# Mutating a nanobody against CutA

The target was the divalent-cation tolerance protein CutA, or possibly one domain of it, and the binder was a 118-residue nanobody.

Target sequence: MILVTAPKGKGVEIARKLVEARIAACVNVGNVKSIYWWQGKIEEDDEEILVIKTRLELVDKIVEYVKRIHPYQVPEIIILPIIGGYEEYLRWVRENTRK

Starting nanobody: QVQLVESGGGLVQAGGSLRLSCAASGSISSFFSMGWYRQAPGKERELVAAIRIRGGTTYYADSVKGRFTISRDNAKNTVYLQMNSLKPEDTAVYYCAAKLGRYDPPYWGQGTQVTVSS

This is the structural model for those sequences.
Amino acid sequence: MILVTAPKGKGVEIARKLVEARIAACVNVGNVKSIYWWQGKIEEDDEEILVIKTRLELVDKIVEYVKRIHPYQVPEIIILPIIGGYEEYLRWVRENTRK
Amino acid sequence: QVQLVESGGGLVQAGGSLRLSCAASGSISSFFSMGWYRQAPGKERELVAAIRIRGGTTYYADSVKGRFTISRDNAKNTVYLQMNSLKPEDTAVYYCAAKLGRYDPPYWGQGTQVTVSS
């Protein structure tokens, strides 16, 4: 599973490309409020979060693809291991991703 | 691939004013931030002022608060630094900087000299 943050309005485009390339089975796109320090102040942004479901073998391909198409040079990309889940869903992820 | 072109520098007497401009080669509406740094001879480059393009939040170094104002014109893809009540200590090369994303390294302009005489 991969978490990617995108500028508002860009998340669906990135998600669609990942699914079209068959390197992600499904991508959830959600609204997120980003809270962080900027120049000694706490700042807020409205952004989008992508929850990318794929096979472990495709993680590096997704990272490289996102780096190419993401509007930022250093996008937020975080990799999380799926330690378990509903087996039929996990099988669906394998069946809906390619090489 | 972003090019930044500064203009408006020059020589000015103490107490005077200058307005710096930084024109970007493309739309700035999607940028994270733009700002101005300065570097005096023998000193490190320091952040002077910055603006969040979305939302418009501004930052000023303590040394320039109340004297300098940063602003933007998204239609002209330009950021301005209005420098009032200039002091000899403000003498430096002023660099425009732009960040596309929050964690991105900045793109830099070529710099423009500001010299404040006493």

The site on CutA combined strands bearing aromatic Y36 and W38 and acidic E43, D45 and E47 with a loop running from P71 to V74. Numbering is sequential along each chain, not by an antibody scheme. All structures and binding effects were computed rather than measured, and may be mistaken.

## 1. R102->Y

R102 in the nanobody's CDR3 packed on target Y36 and formed salt bridges with D45 and E47. The mutation was predicted to be damaging, so the starting design stayed the running best. Tyrosine kept the Y36 contact and hydrogen-bonded to the backbone of target W37, but this apparently could not replace the charge pairing.

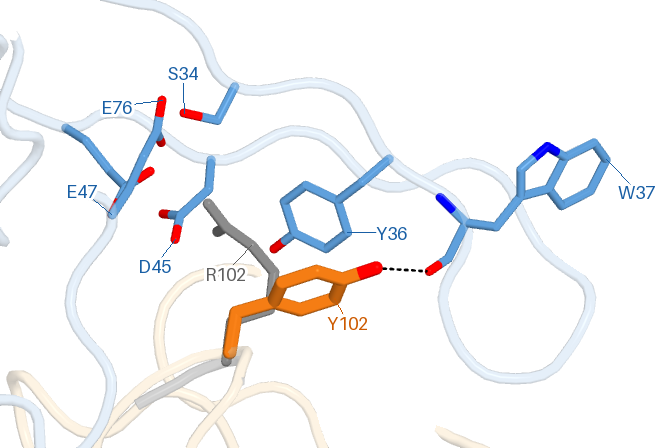
R102->Y near target Y36, W37, D45 and E47, with the old side chain gray, the new one orange and target residues blue. Only one of the repeated predictions is pictured each time, with dashes for its possible hydrogen bonds; the discussion ignores those that don't recur across predictions.

## 2. S33->G

S33 in CDR1 only grazed target W38. The predicted effect was neutral, and the mutation was not kept. Glycine made no steady contact, suggesting that the serine had contributed little.

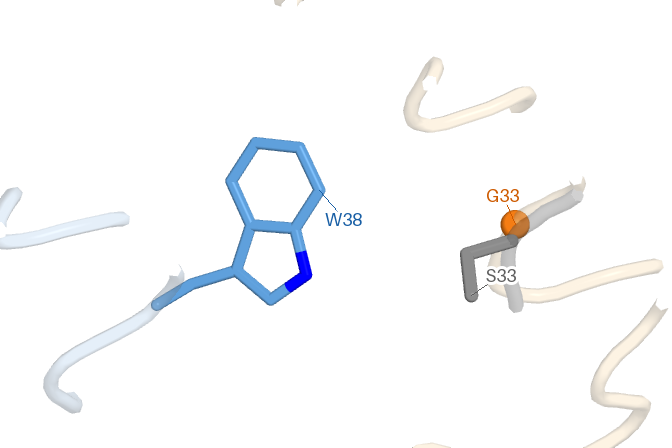
S33->G beside target W38.

## 3. G55->I

G55 in CDR2 had no stable contact with CutA. This variant was more likely to bind, by the model, and became the running best. Isoleucine packed on target E43, as binder R52 now did too, although T57 lost its packing there and R102 its salt bridge to D45. Glutamate has a nonpolar stem, which probably offered isoleucine a surface to cover.

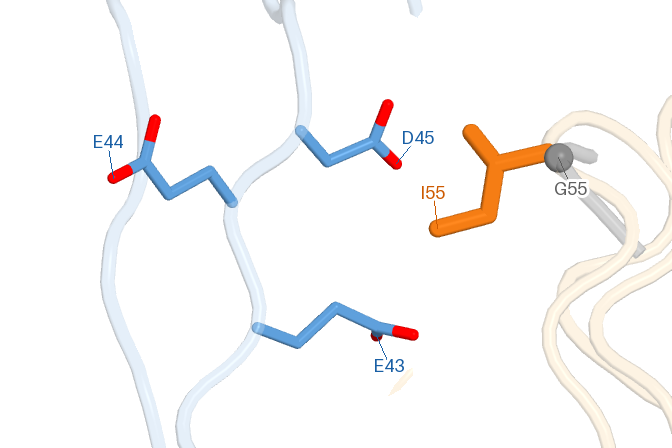
G55->I beside target E43, E44 and D45.

## 4. F31->I + D104->A

F31 in CDR1 made no lasting contact, while D104 in CDR3 packed on target Y72 and Q73 and hydrogen-bonded to the backbone of Q73 and V74. The pair was predicted to be advantageous, and both were carried forward. I31 brushed Y72, and A104 retained only the Q73 packing. Binder S29 and S30 gained contact with target P71, and S30 with Y72. A closer CDR1 fit may have helped, but neither mutation could be credited alone.

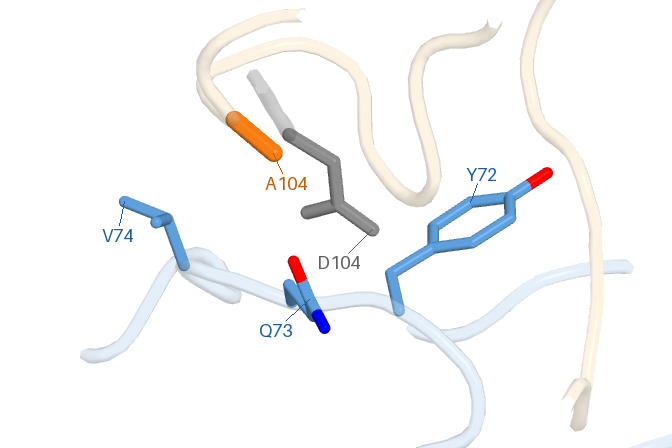
D104->A beside target Y72, Q73 and V74.

## 5. S33->Y + G101->Y

S33 lightly touched target W38, and G101 in CDR3 skimmed Y72 and Q73. The predicted effect was strongly negative, and both mutations were discarded. The model could not place the variant reliably on CutA. One or both rings may have crowded a space suited to small residues.

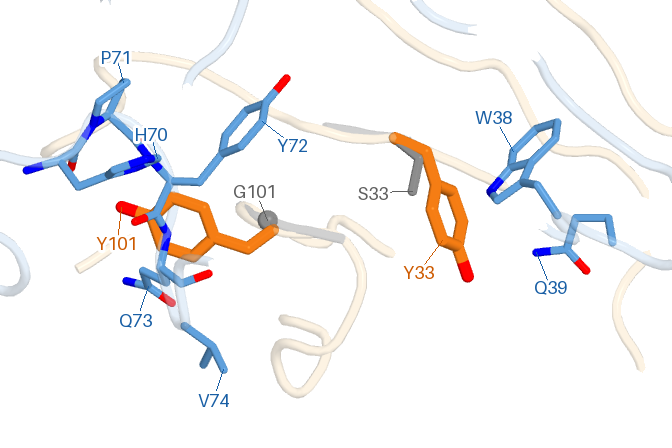
S33->Y + G101->Y laid onto the earlier design's pose, near target W38, Y72 and Q73.

## 6. R102->S + A104->S

Binder R102 lay against target Y36 and paired with E47, while A104 rested on Q73. By the model, the variant was far less likely to bind, and it was dropped. No dependable pose emerged. Losing the arginine was a plausible cause, given variant 1, though S104 may have shared responsibility.

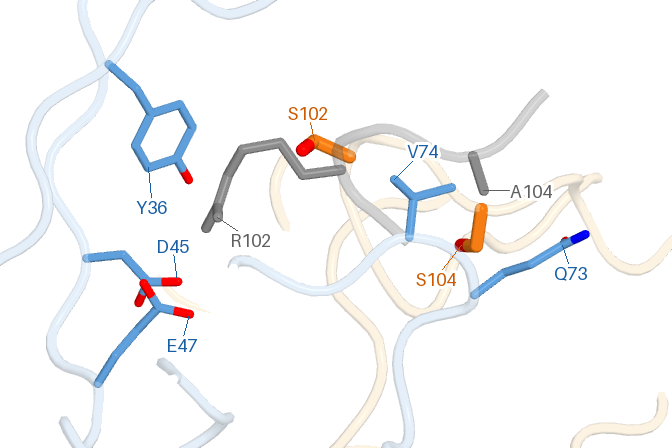
R102->S + A104->S near target Y36, E47 and Q73.

## 7. Y103->P

Y103 in CDR3 packed on target V74. The predicted effect was positive, making this the running best. Proline kept that contact and binder P105 gained packing on Q73, while S29, S30 and L100 each lost a contact with the target loop. Proline's ring may have stiffened CDR3 while still giving the valine a nonpolar partner.

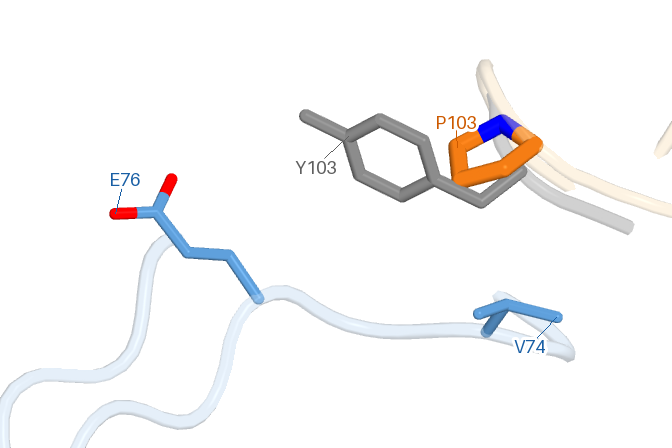
Y103->P near target V74 and E76.

## 8. F32->V

F32 in CDR1 nestled against target Y36, W38 and Y72. Its replacement was predicted to be severely damaging and was rejected. The complex had no reliable modelled arrangement, probably because valine was too short to span the three aromatic residues.

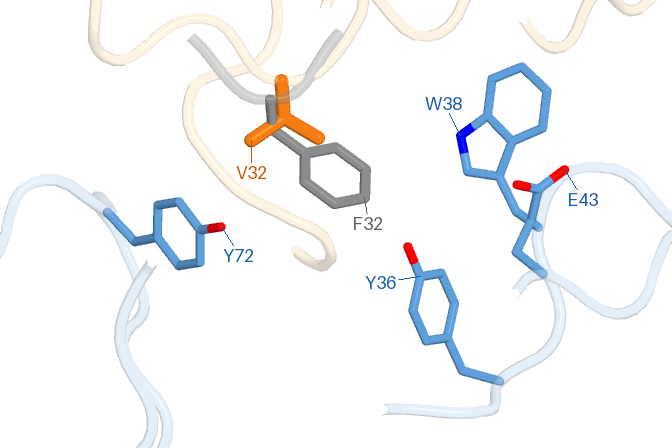
F32->V among target Y36, W38 and Y72.

## 9. T58->A

T58 in CDR2 made only glancing contact with target W38. The mutation was predicted to be tolerated, leaving the running best unchanged. Alanine touched W38 just as lightly. Binder R54 lost its hydrogen bond to the D46 backbone and T57 its bond to E43, suggesting that neither was essential.

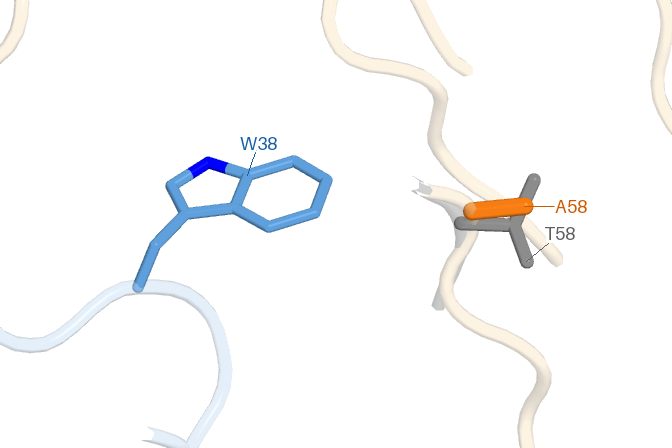
T58->A beside target W38.

## 10. R54->K + T57->I

In CDR2, R54 packed on target K8, formed a salt bridge with D45 and hydrogen-bonded to the D46 backbone. T57 packed on W38 and hydrogen-bonded to E43. Together the mutations had a strongly negative predicted effect, and neither was retained.

Lysine preserved both polar interactions but lost K8, while I57 lost the E43 bond and only brushed W38. Binder S33 gained packing on W38, and I55 lost its packing on D45. The CDR2 fit may have loosened, but the two mutations' effects could not be separated.

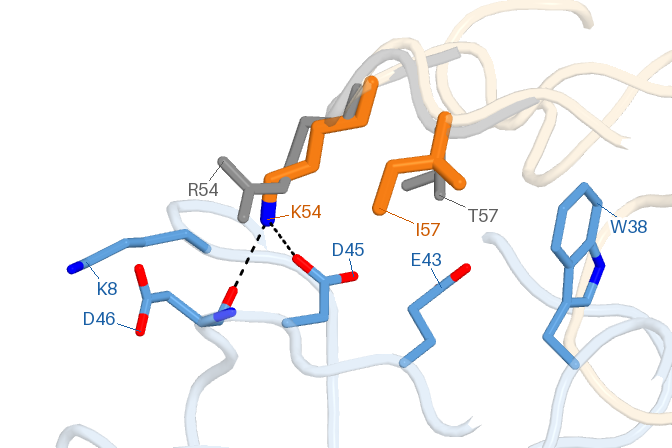
R54->K + T57->I near target K8, W38, E43, D45 and D46.

## 11. P105->R

P105 in CDR3 rested against target Q73. The model rated the variant more likely to bind, and it became the running best. R105 made a backbone hydrogen bond with Q73, and binder A104 regained packing there, though R54 lost its bond to D46. No new salt bridge appeared, so the benefit may have come from freeing the backbone from proline's constraints.

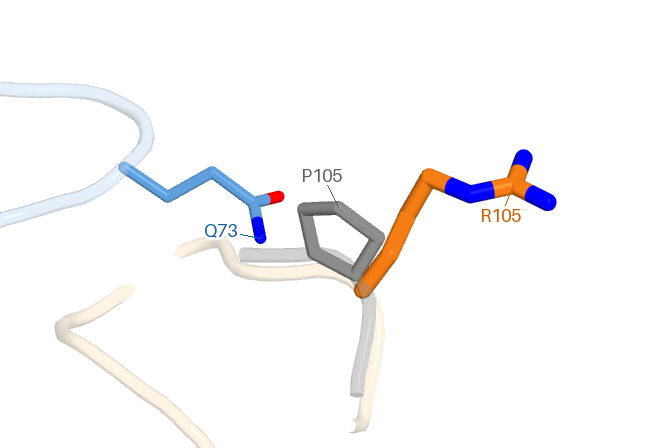
P105->R beside target Q73.

## 12. A104->M

Binder A104 packed on target Q73. Methionine here was predicted to be highly damaging and was not adopted. It still packed on Q73, so the contacts did not explain the result. Its greater length may have been hard to accommodate.

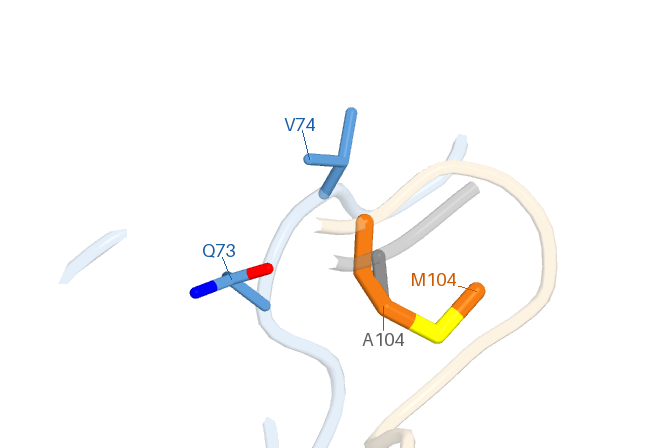
A104->M beside target Q73 and V74.

## 13. Y59->R

Y59 in CDR2 lay against target W38 and Q39. The variant was less likely to bind, by the model, and was set aside. Arginine kept both contacts and added a hydrogen bond to the Q39 backbone, and other binder residues gained contacts too. However, it also packed against target K41, where repulsion between positive charges probably outweighed these gains.

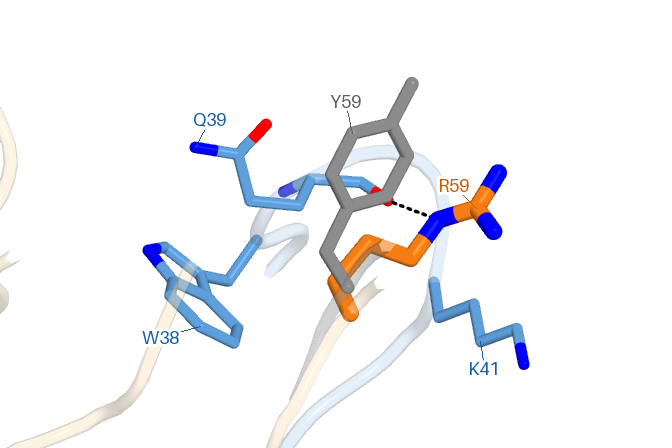
Y59->R near target W38, Q39 and K41.

## 14. R54->F

Binder R54 formed a salt bridge with target D45. The predicted effect was sharply negative, so arginine stayed. Phenylalanine found no steady partner, and neighboring I55 lost its packing on D45. An uncharged ring seemed poorly suited to this acidic patch.

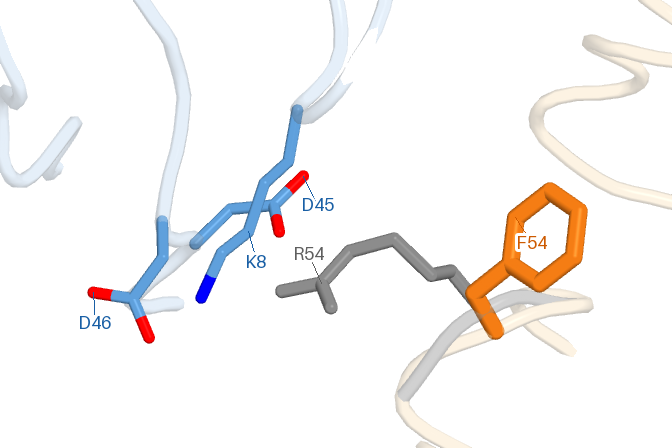
R54->F near target K8, D45 and D46.

## 15. T58->F

Binder T58 again sat at the margin of target W38. Phenylalanine was predicted to be tolerated but offered no advantage and was not kept. It scarcely reached W38, and binder Y59 lost its packing there. As with alanine, the side chain at 58 appeared to matter little.

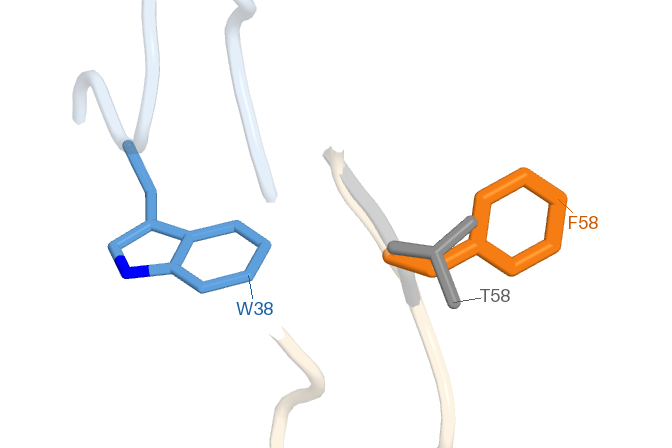
T58->F beside target W38.

## 16. I55->G

Binder I55 packed on target E43 and D45. Restoring glycine made the variant much less likely to bind, by the model, so isoleucine remained. Position 55 lost contact, binder R52 lost its packing and salt bridge with E43, and R54 lost its bridge to D45. A new backbone hydrogen bond between binder T58 and target K41 did not compensate. Isoleucine probably helped position the neighboring arginines.

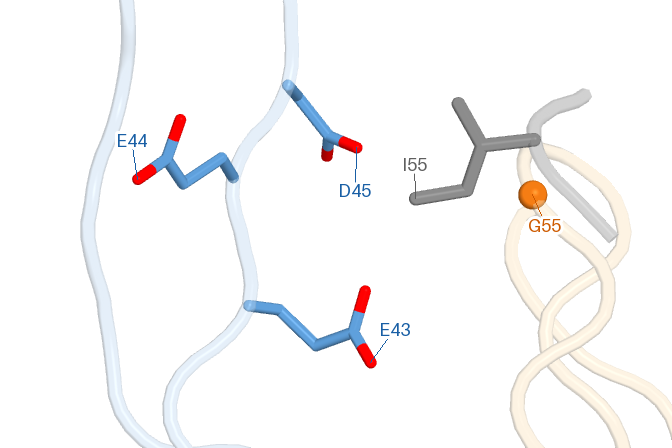
I55->G beside target E43, E44 and D45.

## The final design

The overall best was variant 11, carrying F31->I + G55->I + Y103->P + D104->A + P105->R. By the model, it was far more likely to bind than the starting nanobody, and its interface was predicted with confidence.

Final nanobody: QVQLVESGGGLVQAGGSLRLSCAASGSISSIFSMGWYRQAPGKERELVAAIRIRIGTTYYADSVKGRFTISRDNAKNTVYLQMNSLKPEDTAVYYCAAKLGRPARPYWGQGTQVTVSS

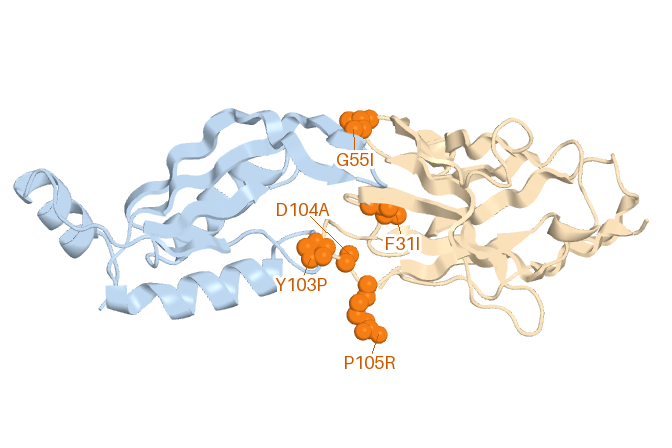
The final complex, with CutA pale blue, the nanobody pale orange and side chains that differ from the start as orange spheres.

## What CutA wants from a binder

On the target's acidic strand, the predictions favored arginines at binder positions 54 and 102, paired with D45 and E47, and a nonpolar I55 covering E43 and D45. Binder R52 also bridged E43 and D45, though it was never varied. The target's aromatic surface favored a large ring, F32, against Y36, W38 and Y72, with binder Y59 preferred to arginine beside W38 and Q39.

Along target Q73 and V74, the favored CDR3 had proline at 103, compact alanine at 104 and arginine making a backbone hydrogen bond at 105. Binder position 58 accepted both small and large side chains.

The predictions argued against shrinking binder F32 or I55, removing the charge at 54 or 102, placing methionine at 104, introducing tyrosines at both 33 and 101, or bringing a positive charge close to target K41.